Side-chain substitutions in a nanobody against a sporulation protein A homolog

The target is a stage 0 sporulation protein A homolog from Eubacteriales. The site of interest lies in the N-terminal half of the sequence, where loops and neighboring helices present a mixture of acidic and nonpolar side chains.

Target sequence: MMMERERILLVEDSPDIVEIVALYLDDAGYSVSTANNYSQALQMVKENNYDLIILDIILPDATGYELCKKIREFMYCPIIFMSCLELEEDVIKALEFGGDDYIVKPARPKEIIARVRANLRRAKQYIHSHENYNRYVEFKDLILDTEEYTVSNCNKIVRITPLEFDILVYLLNSKGKKISYAELYENIWKTEAFDDYRTVKVHVSNLKNKLRIISNDKDIIINIRGEGYLLKV

The binder is a nanobody of 117 residues, with three variable loops, CDR1 to CDR3, on a conserved framework.

Starting binder: QVQLQESGGGLVQAGGSLRLSCAASGSISSFDALGWYRQAPGKQRELVAVIPREGTNYADSVKGRFTISRDNAKNTVYLQMDSLRPEDTAVYYCNAIRKSWFSENYWGQGTQVTVSS

Here is the predicted structure of the unmutated complex.
Amino acid sequence: MMMERERILLVEDSPDIVEIVALYLDDAGYSVSTANNYSQALQMVKENNYDLIILDIILPDATGYELCKKIREFMYCPIIFMSCLELEEDVIKALEFGGDDYIVKPARPKEIIARVRANLRRAKQYIHSHENYNRYVEFKDLILDTEEYTVSNCNKIVRITPLEFDILVYLLNSKGKKISYAELYENIWKTEAFDDYRTVKVHVSNLKNKLRIISNDKDIIINIRGEGYLLKV
Amino acid sequence: QVQLQESGGGLVQAGGSLRLSCAASGSISSFDALGWYRQAPGKQRELVAVIPREGTNYADSVKGRFTISRDNAKNTVYLQMDSLRPEDTAVYYCNAIRKSWFSENYWGQGTQVTVSS
Repeated sequence: MMMERERILLVEDSPDIVEIVALYLDDAGYSVSTANNYSQALQMVKENNYDLIILDIILPDATGYELCKKIREFMYCPIIFMSCLELEEDVIKALEFGGDDYIVKPARPKEIIARVRANLRRAKQYIHSHENYNRYVEFKDLILDTEEYTVSNCNKIVRITPLEFDILVYLLNSKGKKISYAELYENIWKTEAFDDYRTVKVHVSNLKNKLRIISNDKDIIINIRGEGYLLKV
Repeated sequence: QVQLQESGGGLVQAGGSLRLSCAASGSISSFDALGWYRQAPGKQRELVAVIPREGTNYADSVKGRFTISRDNAKNTVYLQMDSLRPEDTAVYYCNAIRKSWFSENYWGQGTQVTVSS
């Protein structure tokens, strides 16, 4: 009995880009559906289930940011932005609107496929933990709930994403050791970063902001400029 | 190789209006997106408004106050800025994108807008 191929929706209006990307994804063993604009993509997502969505920011009838925001109202599969917009603010905005990863075009086929596989793999593995599972992990004046993905103190509670959770746990287990951008990306995504660490930086920044809301110590995660991060013990 | 040149910037009192123009050295009808970005002192460049092939899209901070438009016959993109606030002070950049595998992304040199309180 053959397993059904994982289904990818590619939202892109350029025929050249659709042809190239769909070919790489089909060769890698994925079932690819395409949408050429915001309206078509939204209809397809409402009518079908997809394991992953690749989304351009520039679409003929709207931006991919607004589409991502709409999709997140009812679907939580990984969304990878793939766009010619390369400014740091564009990347930050895409990830803040609910994107899981970002690829600047043009990108190598190897990078596209690696990021798709990594995001599909991570989406399937949201659950903890290994054999010596503790639901609650204490650090500083905070408590991490590993089942609800919340961080709390006696007065406040904040929800974090599964990816922010993985980052936090990795830094906690590193016991104050400085972790490079590359090490963090490669251990969370289980693939190489291809020298693009913007995704890890945005997700760490989002996590830092959430921790800052509830912590008495405003600098729990420290950015070591040009090198990486550490969690204060 | 398309060149973009902004004009229409200047000093204006809060609550006032300005109209920015961006003249292209070639046809703008072939672009997949035309837009305006801005950069305030000490901040990163941010999207203000964009015209994809259909419709318009605006940053939340400028919705209802700014209007982007295009005139293909004049190869010009406009940004009408009404009800200006001191926080709108920035250098405004015209942007044009032609999508392909090797996407073409063109920027103007920028025009200064200063809104006094």

Residues are numbered sequentially along each chain, not by an antibody convention. Every structure and change in binding described here is a computational prediction, not an observation. Each variant is built on the baseline, the best design so far, and compared with it.

The first variant, I97W+F102Y, enlarges two side chains in the binder's CDR3. The starting design has no reliable placement on the target, so neither old residue has known partners. Predicted binding strength is lower than for the baseline. The variant cannot be placed reliably either, and the loss cannot be assigned to one substitution.

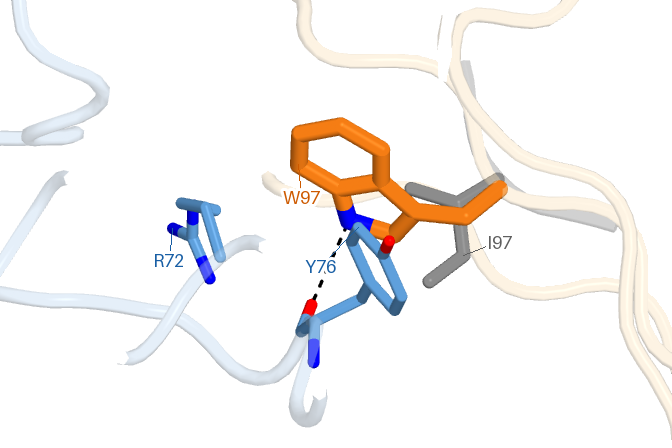
I97W near target R72 and Y76, with the old binder laid onto the new pose; the old side chain is gray, the new one orange and target residues blue. Throughout, dashed lines are the polar contacts of just the one model drawn; the text counts only contacts that most of the models share.

W101V replaces a CDR3 tryptophan, whose partners are likewise unknown, with a small branched side chain. Modelled binding suffers. The pose remains uncertain, so any role for the lost aromatic surface is conjecture.

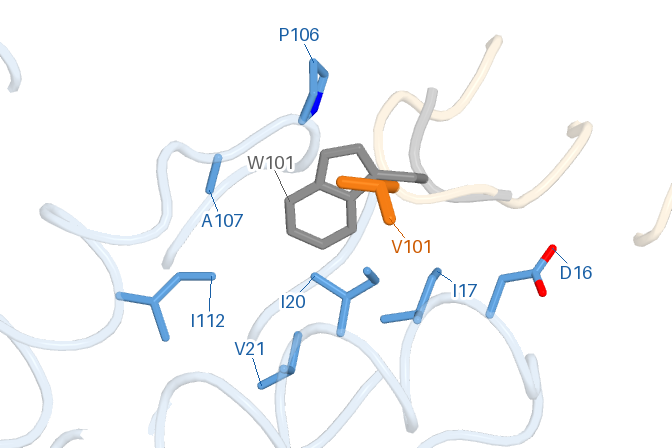
W101V beside target residues including I17, I20, V21 and P106.

W101Y starts from the same unplaced tryptophan but retains an aromatic ring. Computed affinity turns out lower. Again no dependable pose emerges, though the two results together suggest that aromatic character alone cannot stand in for the large indole.

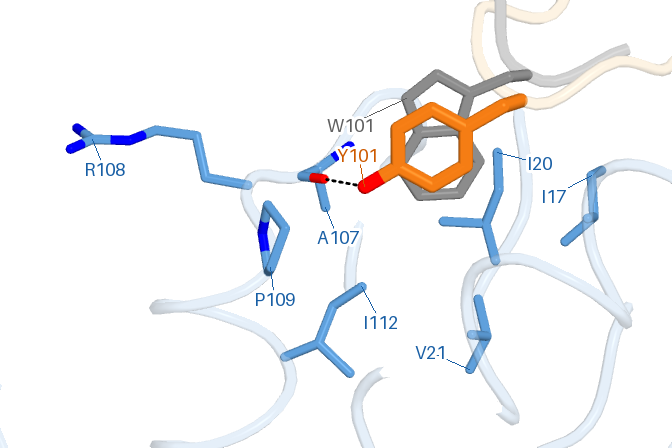
W101Y beside target residues including I17, I20, V21 and I112.

K99Y exchanges a positively charged CDR3 residue, also without established contacts, for a neutral aromatic one. Predicted affinity decreases relative to the baseline. The charge may be useful against an acidic surface, but the variant's pose is too uncertain to show it.

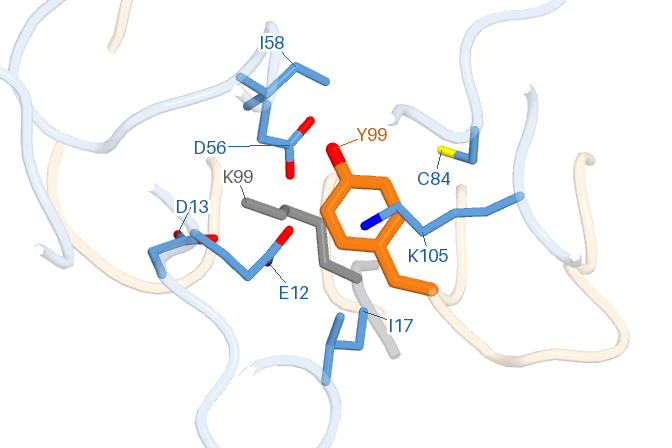
K99Y with nearby target residues, including E12, D13, D56 and K105.

A33F adds a phenyl ring to a CDR1 alanine that has no assignable partner. In this model, the substitution appears to leave the binder better at binding the target. The complex now has a credible pose, in which F33 lies against target I58 and L85. The ring probably covers nonpolar surface that a methyl group largely leaves exposed. A33F enters the baseline.

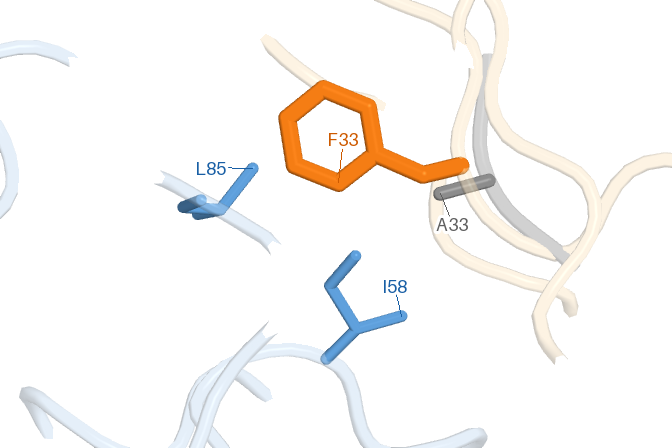
A33F with target I58 and L85.

E54K reverses a charge in CDR2, where the glutamate rests against target P60 and forms a backbone-to-backbone hydrogen bond with it. Predicted binding strength seems about level with the baseline. K54 keeps the hydrogen bond but loses the packing, and binder K99 comes close to the like-charged target K105. A bond between backbones needs no particular side chain, which may explain the tolerance. E54 stays.

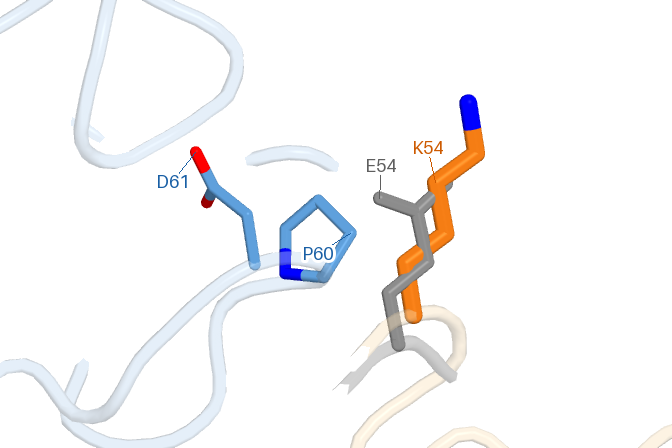
E54K with target P60 and D61.

F31M substitutes a flexible side chain for a CDR1 ring that makes no persistent contact with the target. Modelled binding is essentially unaffected. Methionine finds no steady partner either, as expected of a position outside the interface, and the baseline keeps F31.

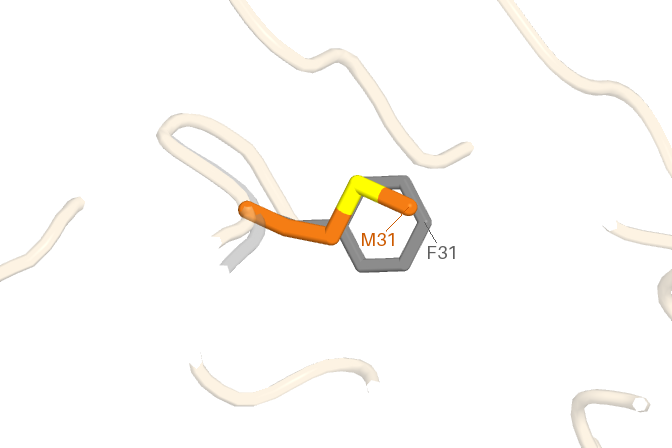
F31M, with no target residue close enough to be drawn.

W101P alters a residue whose surroundings are now defined: the tryptophan lies across target I17, I20, V21, K105 and P106. Computed affinity turns out lower, and the binder no longer has a reliable pose. Proline, like valine and tyrosine before it, presumably cannot cover this broad, mostly nonpolar patch as the indole does. It also restricts the loop's backbone.

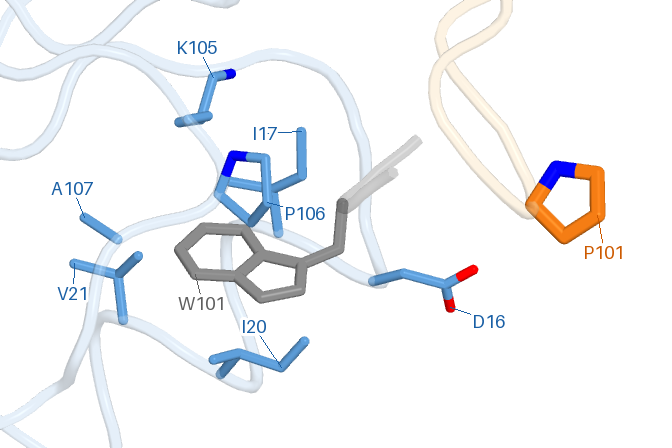
W101P laid onto the earlier design's pose, with target residues including I17, I20, V21, K105 and P106.

I97E puts a carboxylate in place of the CDR3 isoleucine that sits against target I58 and C84. Predicted affinity falls far below that of the baseline, and the pose becomes uncertain. A likely reason is the cost of stripping water from a charged group beside nonpolar residues that offer no compensating charge.

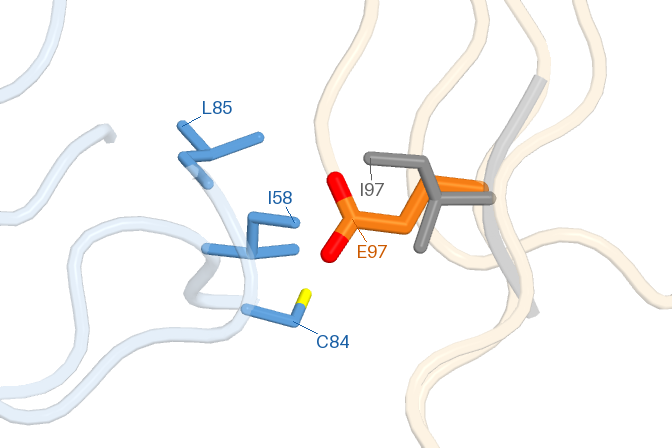
I97E laid onto the earlier design's pose, with target I58, C84 and L85.

N57S+F102P changes two loops at once. In CDR2, N57 touches target T63, while in CDR3, F102 rests on target P106. The pair appears to leave the modelled binder better at binding. S57 forms a hydrogen bond with target E66, P102 maintains the contact with P106, and binder K99 moves near target K105. The new hydrogen bond could help, as could a stiffer CDR3, but the two contributions cannot be separated. Both substitutions join the baseline.

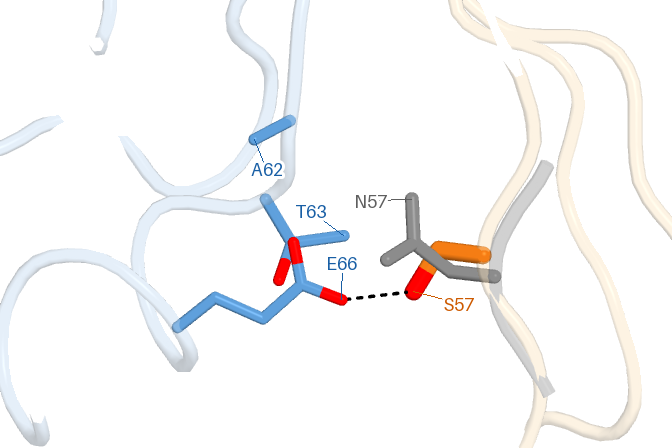
The N57S substitution with target A62, T63 and E66.

R53W+S103K introduces a bulky ring in CDR2 and a long, charged side chain in CDR3. Beforehand, R53 lies against target P60 and S103 against target C84. Predicted binding strength is far lower than for the baseline. No trustworthy pose remains. Either replacement might crowd the interface, and neither can be blamed individually.

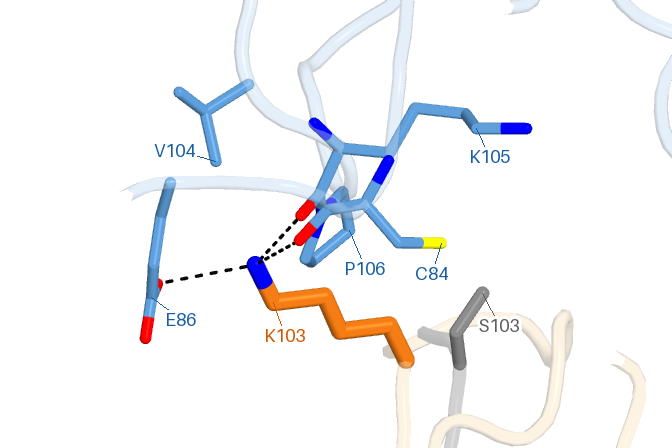
The S103K substitution with target C84, E86, V104, K105 and P106.

E54K is next tested on the current baseline, where the glutamate's only contact is its backbone hydrogen bond to target P60. Computed binding is again largely unaffected. Lysine preserves that bond, reinforcing the inference that the main chain matters more here than the charge. The substitution is not retained.

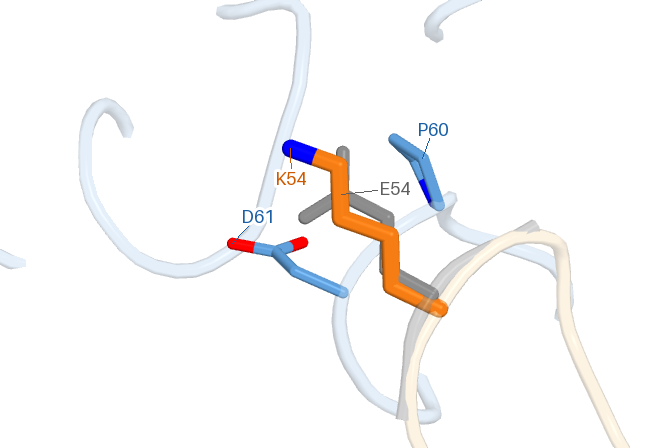
E54K on the updated baseline, with target P60 and D61.

P52L replaces a CDR2 proline that only grazes target L59 and P60. Predicted affinity turns out much higher. L52 packs against target A62 and T63, and nearby binder E54 now settles against target P60 and D61. Leucine probably reaches surface that the compact proline cannot, and releasing the proline's backbone constraint may let the loop fit more closely. P52L is carried forward.

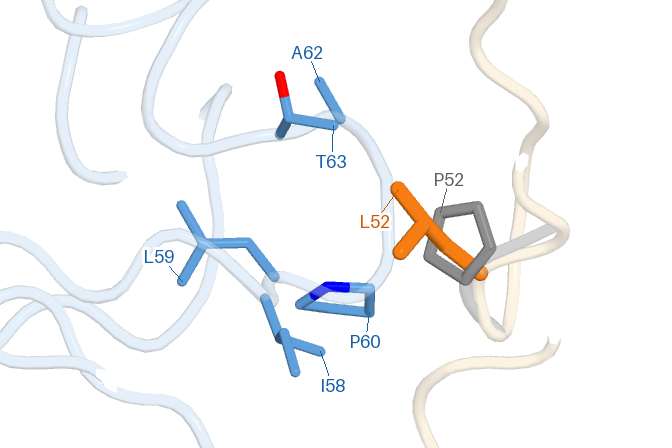
P52L with target I58, L59, P60, A62 and T63.

F33A+W101P removes two aromatic side chains: F33, against target I58 and L85, and W101, across the target patch from I17 to P106. Modelled affinity decreases relative to the baseline. A33 still touches I58 but not L85, which binder I97 now contacts, and P101 has no lasting partner. The binder's framework also loses contacts, those of Y37 with target L87 and D90 and of Q44 with target E88. The shares of the loss are unknown, although earlier single substitutions favor the large ring at each position.

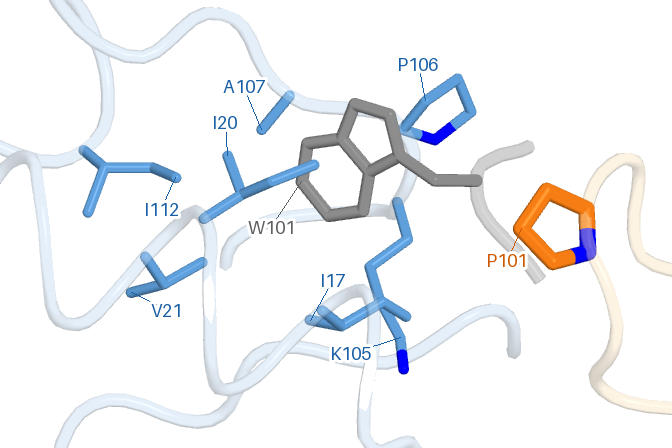
The W101P substitution with target residues including I17, I20, V21, K105 and P106.

I97L swaps the isoleucine against target I58 and C84 for its isomer. In this model, the binder appears worse at binding the target. Leucine touches the same residues, so the contacts do not explain the loss. Isoleucine branches nearer the backbone, and that shape may suit the space or the loop better.

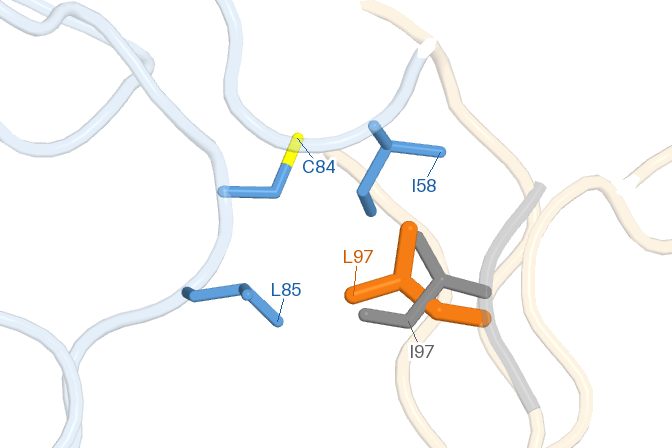
I97L with target I58, C84 and L85.

G55S+P102I modifies a CDR2 glycine that just brushes target P60 and the CDR3 proline that rests on target P106. Predicted binding strength seems lower than for the baseline. S55 packs against target D61 and hydrogen-bonds to its backbone, while I102 still meets P106. However, binder R53 loses its backbone hydrogen bond to P60, and binder W101 loses contact with target K105. Glycine and proline both have unusual backbone preferences, so replacing either may disturb a loop. A new hydrogen bond need not bring a net gain.

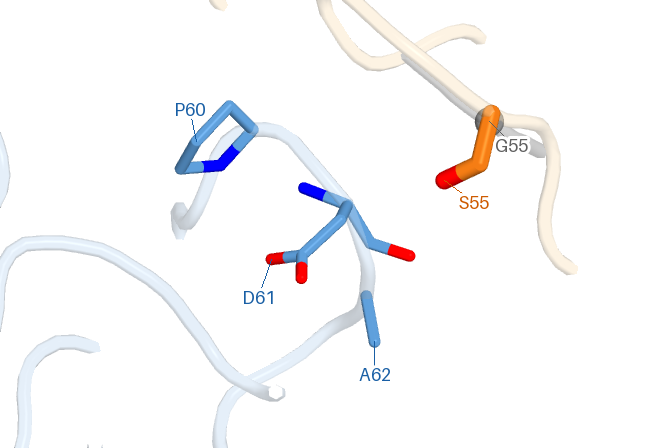
The G55S substitution with target P60, D61 and A62.

S100G+S103G removes two small CDR3 side chains, of which S100 skims target I17 and S103 lies against target C84. Computed binding is about unchanged. G100 makes only marginal contact with I17 and C84, as does G103 with C84. Binder I97 shifts from target C84 to L85, W101 gains target I112, and the hydrogen bond from binder Q44 to target E88 disappears. These changes may roughly cancel. The baseline keeps both serines.

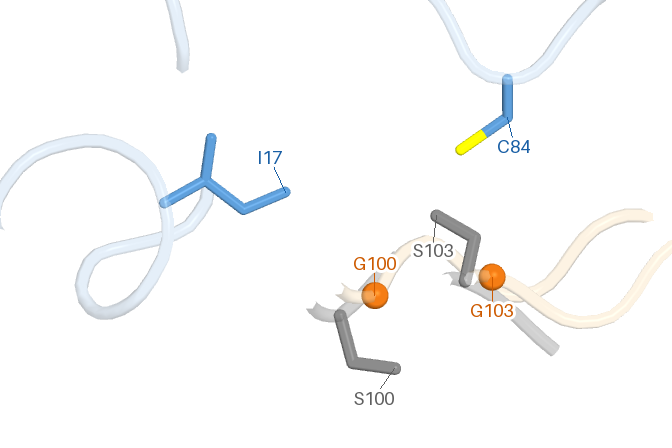
S100G+S103G with target I17 and C84.

The best design is therefore A33F+P52L+N57S+F102P. It is predicted to bind far better than the starting nanobody, and its interface is modelled with confidence.

Final binder: QVQLQESGGGLVQAGGSLRLSCAASGSISSFDFLGWYRQAPGKQRELVAVILREGTSYADSVKGRFTISRDNAKNTVYLQMDSLRPEDTAVYYCNAIRKSWPSENYWGQGTQVTVSS

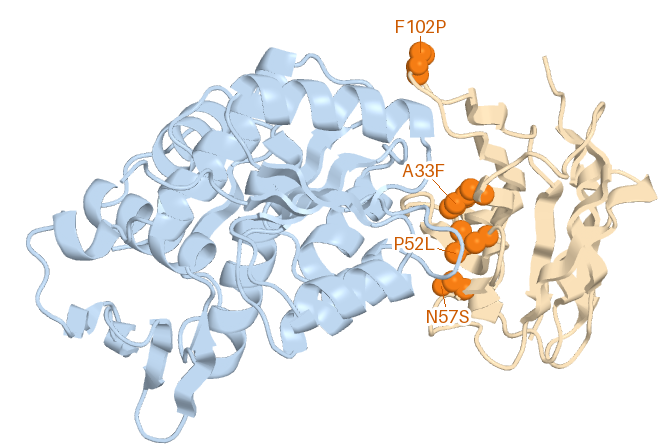
The whole final complex, with the target pale blue, the binder pale orange and side chains that differ from the start shown as orange spheres.

Against this target, the predictions favor well-fitted nonpolar side chains at four binder positions: phenylalanine at 33 over target I58 and L85, leucine at 52 against A62 and T63, isoleucine at 97 against I58 and C84, and tryptophan at 101 across I17, I20, V21, K105 and P106. They also favor lysine at 99. In the final model it forms salt bridges with target E12, D13 and D56 and a hydrogen bond to the backbone of I58, which plausibly outweigh its proximity to target K105.

Around this core, binder R53 and E54 bond to target P60 through their backbones. Binder S57, bonded to target E66, and P102, against target P106, are favored as a pair. The binder's framework contributes too, with Y37, R45 and W107 against target L87, and Y37 and Q44 hydrogen-bonded to target D90 and E88, respectively, though these positions are untested. Positions 31 and 54 tolerate the substitutions tried, and 100 and 103 together accept glycine.

The predictions disfavor a smaller side chain at binder position 101, a negative charge or even leucine at 97, and tyrosine at 99. They also argue against enlarging 53 and 103 together, and against replacing both G55 and P102, the glycine and proline that may hold their loops in shape.